User: An arginine on one helix of this target, a bacterial DUF3368 domain-containing protein, faces a cluster of side chains from a 90-residue minibinder.

Target: MASQPVVSNTSPLITLAGVGMLALLPAVYGEIRIAKAVCDEYEAKRGALEPALDTLAWLVVEAIGPDRELVAIQGLGRGEAATIALSTALQARAVVLDDRLGRRIAIARGLPVIGTMTVLLRAKQQRLIPAVEPVIAAMLAQGRRISPRLRAHVLRIAGEDQA

Starting binder: MSEEIIKEIREFVKKLKEKGLNEKYLDEIYNALSVLGFAGLLYISEDEENKKEVAKDFAKYYKISEKLAEEILEELAEFQEKIFKKYLKQ

Co-folded model of the target and the binder:
């Protein structure tokens, strides 16, 4: 369990980088594995003030490509397909996926899916951040899409649902 | 993870076996819950159309009825919220 890697998709990296909190990933989980397709997607989308992934000692890029069966699924990105393939191959102990279709497929394959919200909740428990609500608000202000129902559940879990 | 939380996870997984989930899947569900997985909470956060698709895919993978998949996913959501709240208080 402790030796199994944590694998991340693109959206969690972009979302955390956009609010300057990419370092929460290694603080909570240690080393993070990503597929090459995820690396390419992040680098194509990152802003000038957000870190290049090759500067992050805690992040390992794996050469695995997307599963052929998954590539055929309409609406599933190449990063998501590669993330699911990598997570299966490495027997990941957690897979950070925010995309609805990617989450659905990963859950249906028995993968231990978490989201960016899981990272925030664990970071709060570890006192790396004092609250999740301000971070969620910053993510929304950056144009990230977070389901209102999921936000409500996360805030209730965190004891922050008076905002 | 406290021994109390681990015990509750084991008891929950045992109840899934009693509801008809094949024993070969129990370890993976236990492992997902042990890392504070979000599968049930993600499910209840979906609109009704997407919930049906999640339940359909879940039922296909675990080889159970769609009705049982919906029940398990709802129970997962409730259990996951409970466990996460306990985790945050520690």
């Amino acid at each position: 369990m402790a030796s199994q890697p944590v694998v991340s998709n693109t959206s969690p990296l972009i979302t955390l980088a956009g609010v300057g909190m990419l370092a929460l990933l290694p603080a909570v989980y240690g080393e993070i594995r990503i597929a090459k397709a995820v690396c390419d997607e992040y680098e194509a989308k990152r802003g000038a003030l957000e870190p290049a992934l090759d500067t992050l000692a805690w992040l390992v890029v794996e050469a695995i490509g997307p599963d052929r069966e998954l590539v055929a699924i309409q609406g599933l990105g190449r990063g998501e397909a590669a993330t699911i393939a990598l997570s299966t191959a490495l027997q990941a102990r957690a897979v950070v996926l925010d995309d609805r279709l990617g989450r659905r497929i990963a859950i249906a394959r028995g993968l231990p899916v978490i989201g960016t919200m899981t990272v925030l909740l664990r970071a709060k428990q570890q006192r790396l951040i004092p609250a999740v609500e301000p971070v969620i608000a910053a993510m929304l202000a950056q144009g990230r899409r977070i389901s209102p129902r999921l936000r409500a559940h996360v805030l209730r879990i965190a004891g922050e649902d008076q905002a | 993870m406290s021994e109390e939380i681990i015990k509750e996870i084991r008891e929950f997984v045992k109840k899934l076996k009693e509801k008809g989930l094949n024993e070969k899947y129990l370890d993976e569900i236990y492992n997902a819950l042990s890392v504070l997985g979000f599968a049930g909470l993600l499910y209840i956060s979906e609109d009704e159309e997407n919930k049906k698709e999640v339940a359909k895919d879940f039922a296909k993978y675990y080889k159970i009825s769609e009705k049982l998949a919906e029940e398990i996913l709802e129970e997962l959501a409730e259990f996951q919220e409970k466990i996460f709240k306990k985790y945050l208080k520690q």

What surrounds that arginine?

Reply: It is the target's R104, met by the binder's E53, V54 and D57. The site also includes further arginines, a loop around V113 and a helical patch around I157. Every structure and binding effect here comes from a prediction model's assessment of the interface, not from measurement.

User: What happens with F to L at position 38, Y to F at position 62 and L to Y at position 88?

Reply: Predicted affinity is far lower, and the binder cannot be placed reliably. In the starting design, F38 makes a backbone hydrogen bond with the target's V113 and packs against L121, L150 and V154. The binder's L88 rests on the target's L121, Q125 and I157, while Y62 only grazes the surface. No single substitution can be blamed.

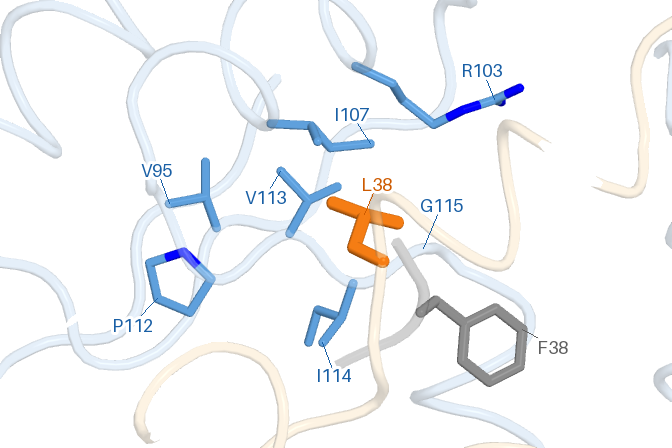
F to L at position 38, overlaid on the earlier pose near the target's I107 and V113, with the old side chain gray, the new one orange and target residues blue. These views use one predicted model apiece and draw its polar contacts as dashes; the description keeps to bonds found in a majority of the models.

User: And D to E at position 57?

Reply: This is expected to hurt. Either acid forms a salt bridge with the target's R104, but the binder's E46 loses its bridge to R103 and F58 leaves I107. The longer side chain may nudge its neighbors out of place.

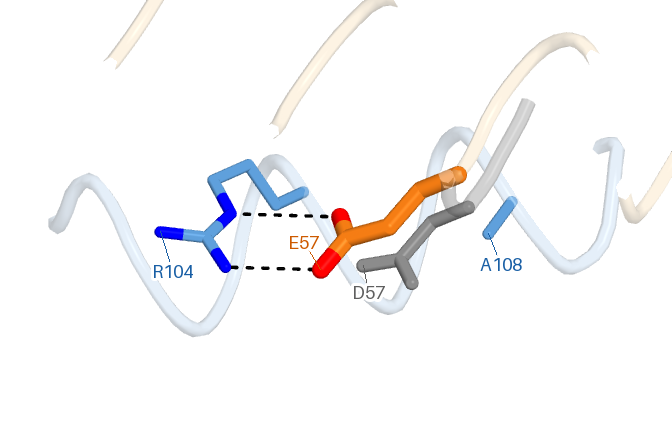
D to E at position 57, beside the target's R104 and A108.

User: What about L to F at position 42, E to Q at position 46 and Y to F at position 87?

Reply: Predicted affinity is higher, and this becomes the working design. On the binder's third helix, L42 touches the target's R103 and L150, whereas F42 spreads across R100, R103, R104 and I107. An aromatic face can lie well against arginine side chains. The binder's Q46 trades salt bridges with the target's R100 and R103 for a hydrogen bond to R100, and F87 gives up hydrogen bonds to R122 and Q125 while still touching Q125. The gain belongs to the combination.

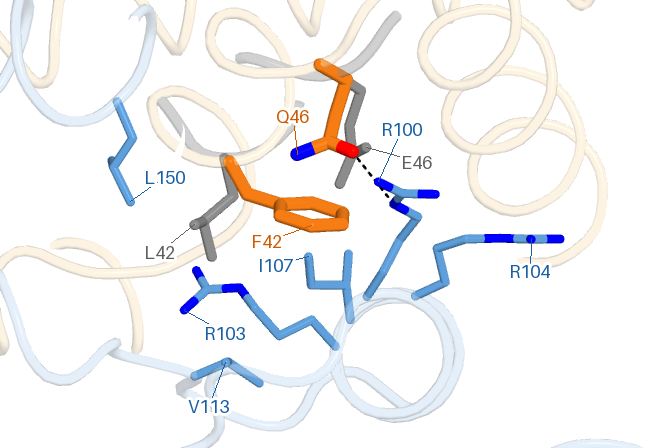
L to F at position 42 and E to Q at position 46, with the target's R100, R103, R104 and I107.

User: How does S to T at position 45 fare?

Reply: It is predicted to be beneficial and joins the working design. Threonine keeps serine's contacts with the target's R149 and L150 and also reaches H153. Its extra methyl group probably fills a small gap.

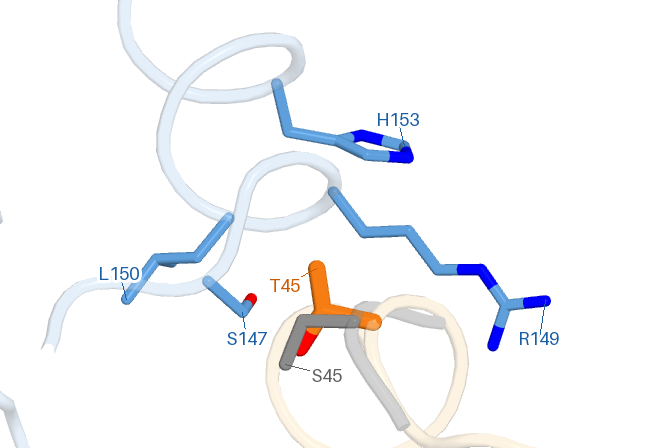
S to T at position 45, near the target's R149, L150 and H153.

User: Y to W at position 61?

Reply: The design is far inferior by the score. Both rings lie against the target's A108, R109 and G110, where a helix ends, so the contacts leave the drop unexplained.

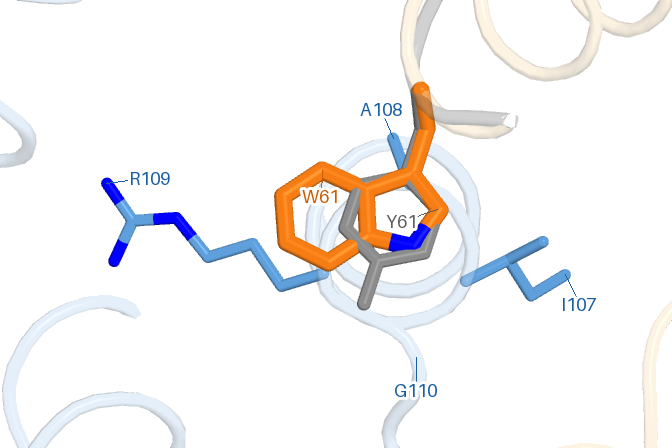
Y to W at position 61, beside the target's A108, R109 and G110.

User: And Y to F at position 61?

Reply: Predicted affinity is again far lower, with the same target residues touched. Both replacements lack tyrosine's hydroxyl, which may therefore matter. Y61 hydrogen-bonds to the target's R109 backbone in the starting design, but not in the working design, so this explanation is tentative.

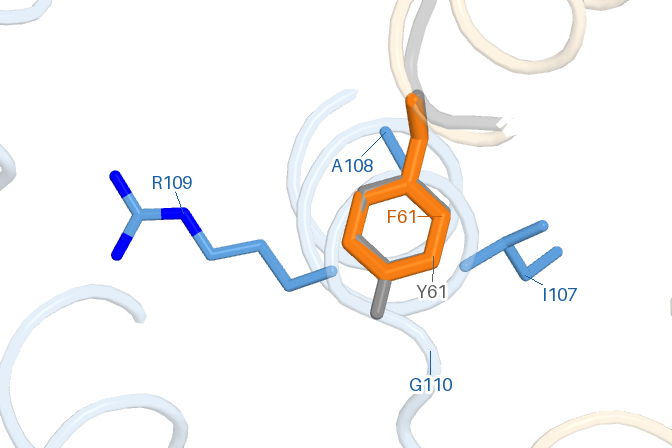
Y to F at position 61, with the target's I107 through G110.

User: What does E to L at position 53 do?

Reply: It is predicted to be neutral, so E53 stays. Leucine loses the salt bridge to the target's R104 but still packs against it. This charge seems dispensable, perhaps because the binder's D57 also pairs with that arginine.

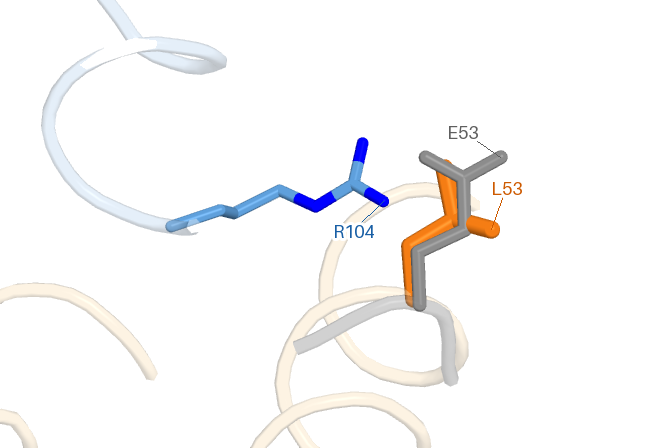
E to L at position 53, next to the target's R104.

User: How about F to V at position 42?

Reply: That is expected to hurt badly. Valine retains the target's R103 and I107 but no longer reaches R100 or R104, and the binder's T45 slips off R149. This substitution stands alone, so it supports the inference that the ring's broad coverage matters.

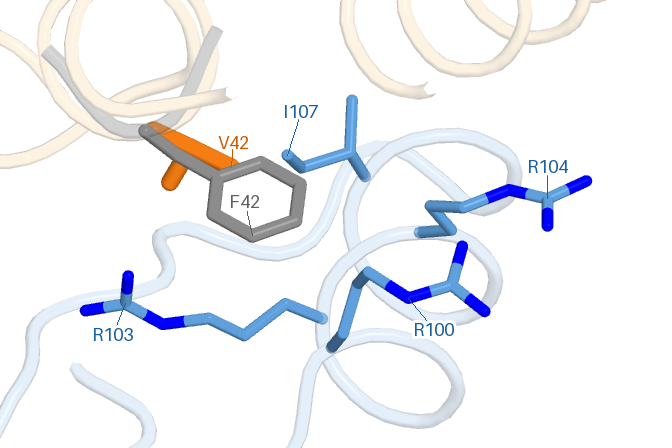
F to V at position 42, facing the target's R100, R103, R104 and I107.

User: Consider V to A at position 54, E to W at position 81 and F to Y at position 87.

Reply: Together they are predicted to be strongly deleterious, and no dependable binding arrangement emerges. In the working design, V54 touches the target's R104, E81 pairs with R156, and F87 lies on R122 and Q125. Lost packing or lost charge could contribute, but the effects cannot be separated.

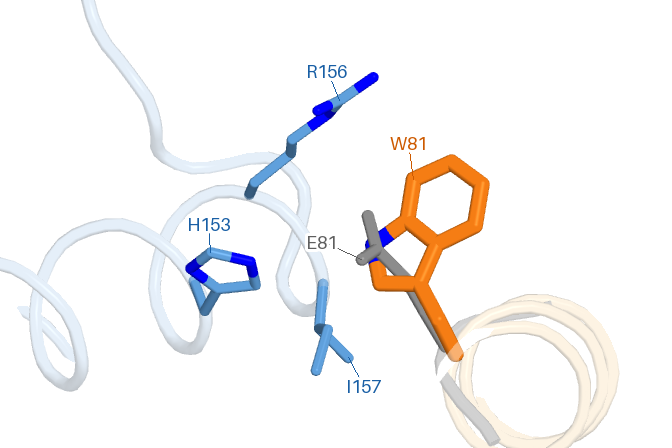
E to W at position 81, near the target's H153, R156 and I157.

User: What of D to Y at position 57?

Reply: Predicted affinity falls sharply, and the binder's placement becomes uncertain. A bulky, neutral ring cannot reproduce the salt bridge to the target's R104. Since glutamate also does worse, the position appears to prefer an acid that is short.

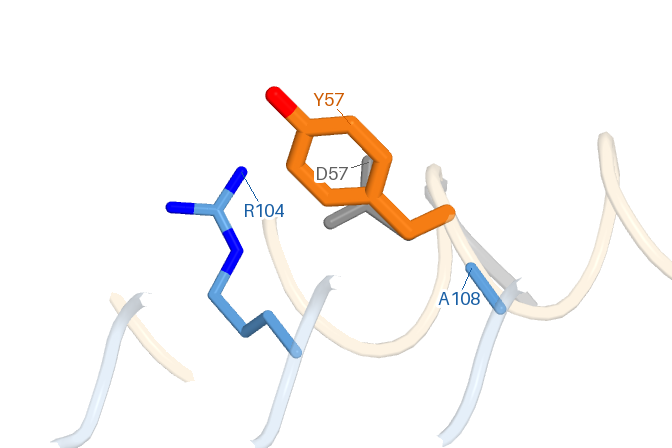
D to Y at position 57, overlaid on the earlier pose by the target's R104 and A108.

User: And L to V at position 36, F to L at position 42 and D to L at position 47?

Reply: This design is much inferior by the score, with no trustworthy model of the complex. It shortens the binder's L36, which touches the target's R122, removes the F42 ring, and replaces D47, which only brushes the target's R149. Losing the ring is a plausible contributor, although the starting design docks with leucine there.

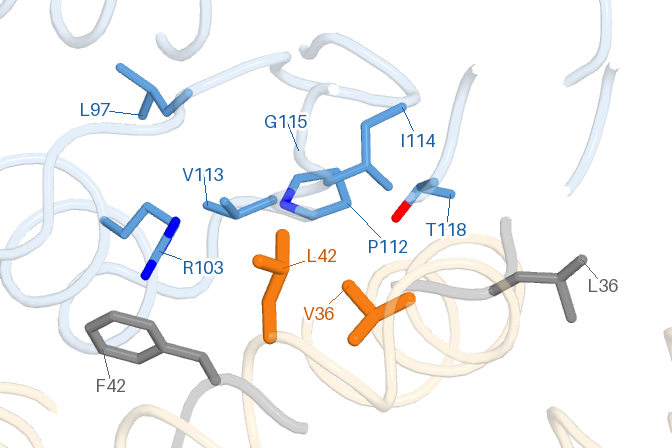
F to L at position 42 and L to V at position 36, with the target's R103, V113, I114 and T118.

User: V to T at position 35?

Reply: It is predicted to be deleterious. Both side chains touch the target's A94, but the binder's L36 loses R122, and contacts gained by L41 and Y61 do not compensate. Threonine has nearly valine's shape, so its hydroxyl may be unwelcome at a nonpolar contact.

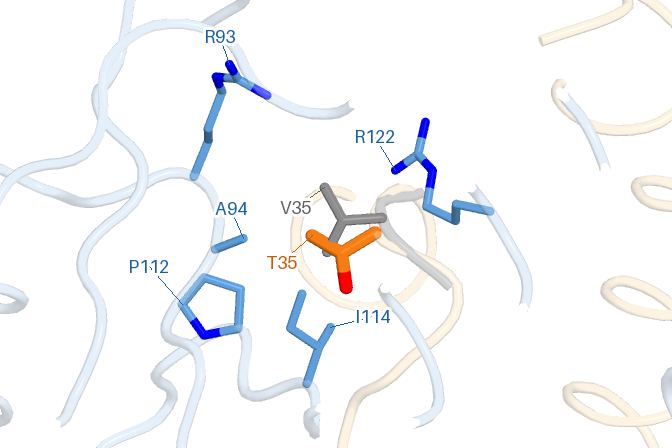
V to T at position 35, near the target's R93, A94 and R122.

User: What follows from A to I at position 32, T to N at position 45 and E to F at position 81?

Reply: The set is expected to hurt considerably. The binder's I32 touches the target's P112, as alanine does. At position 45, asparagine exchanges packing on the target's R149, L150 and H153 for a backbone hydrogen bond to R149. The binder's F81 covers the target's H153, R156 and I157 but forfeits the salt bridge to R156. Either loss could matter.

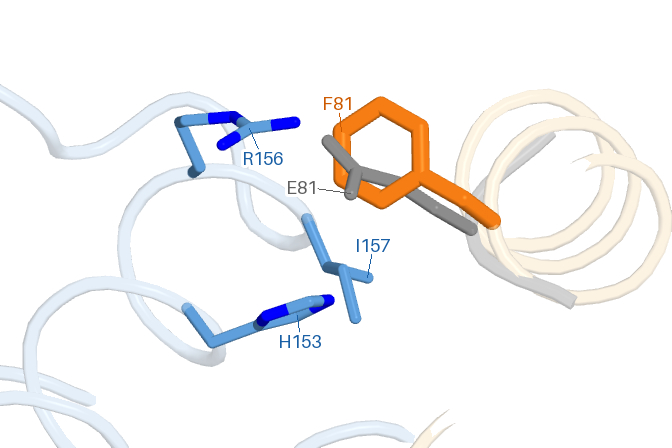
E to F at position 81, against the target's H153, R156 and I157.

User: And K to S at position 85?

Reply: Predicted affinity is lower. Lysine sits close to the like charge of the target's R156, yet its long chain packs on R156 and I157, whereas serine scarcely reaches I157. That packing apparently outweighs any repulsion.

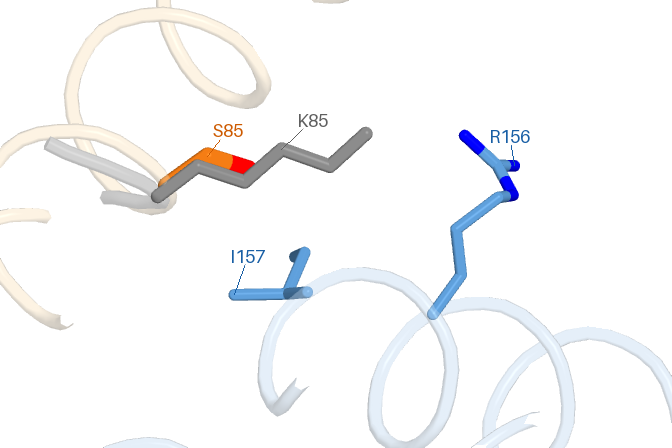
K to S at position 85, beside the target's R156 and I157.

User: What about F to W at position 42, D to Y at position 57 and F to L at position 84?

Reply: The combination is predicted to be highly deleterious, leaving the binder without a convincing position. It enlarges the ring facing the target's arginines, removes a salt bridge to R104 and shrinks the side chain resting on T118, L121 and I157. Tyrosine at position 57 causes a large predicted drop alone, so the other substitutions cannot be judged.

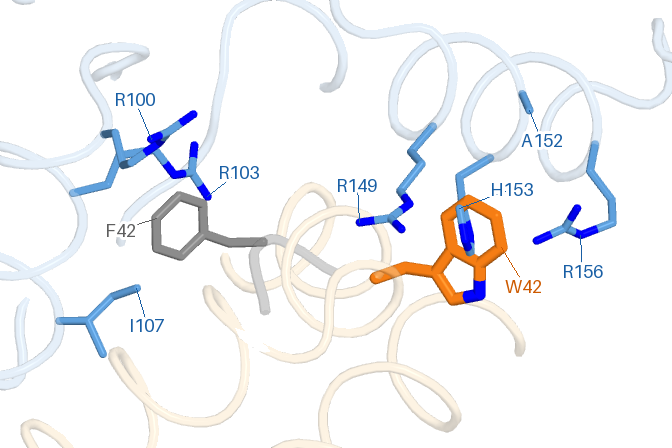
F to W at position 42, overlaid on the earlier pose, with the target's R100, R103, I107 and H153.

User: Which design is best overall?

Reply: The working design carrying F42, T45, Q46 and F87. It is far superior to the start by the score, and its interface is confidently predicted.

Final binder: MSEEIIKEIREFVKKLKEKGLNEKYLDEIYNALSVLGFAGLFYITQDEENKKEVAKDFAKYYKISEKLAEEILEELAEFQEKIFKKFLKQ

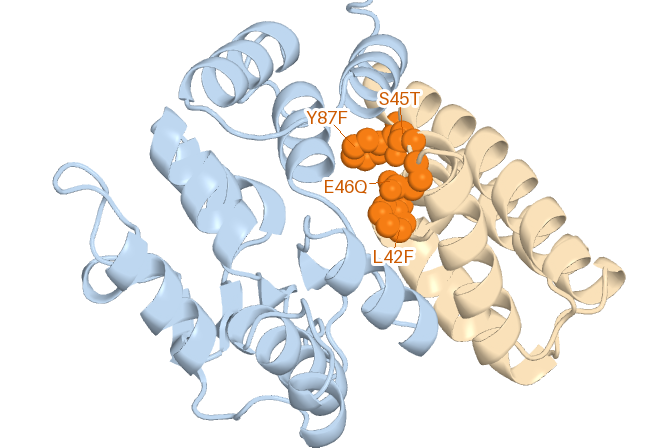
The final complex, with the target pale blue, the binder pale orange and side chains that differ from the start as orange spheres.

User: What does this target want from a binder?

Reply: The predictions favor side chains that pack along its arginines. On the binder, that means phenylalanine at 42 against the target's R100, R103, R104 and I107, threonine at 45 against R149, L150 and H153, and a long side chain such as lysine at 85. They also favor a short acid at 57 for the target's R104, tyrosine at 61 and nonpolar valine at 35, while position 53 tolerates leucine.

The binder's F38 backbone bond to the target's V113, the E81 salt bridge to R156, and the packing of F84 and L88 on L121 and I157 also carry the modelled interface, though none is tested alone. The predictions argue against shrinking positions 42 or 85, lengthening 57, adding a hydroxyl at 35, or exchanging Y61 for another aromatic residue.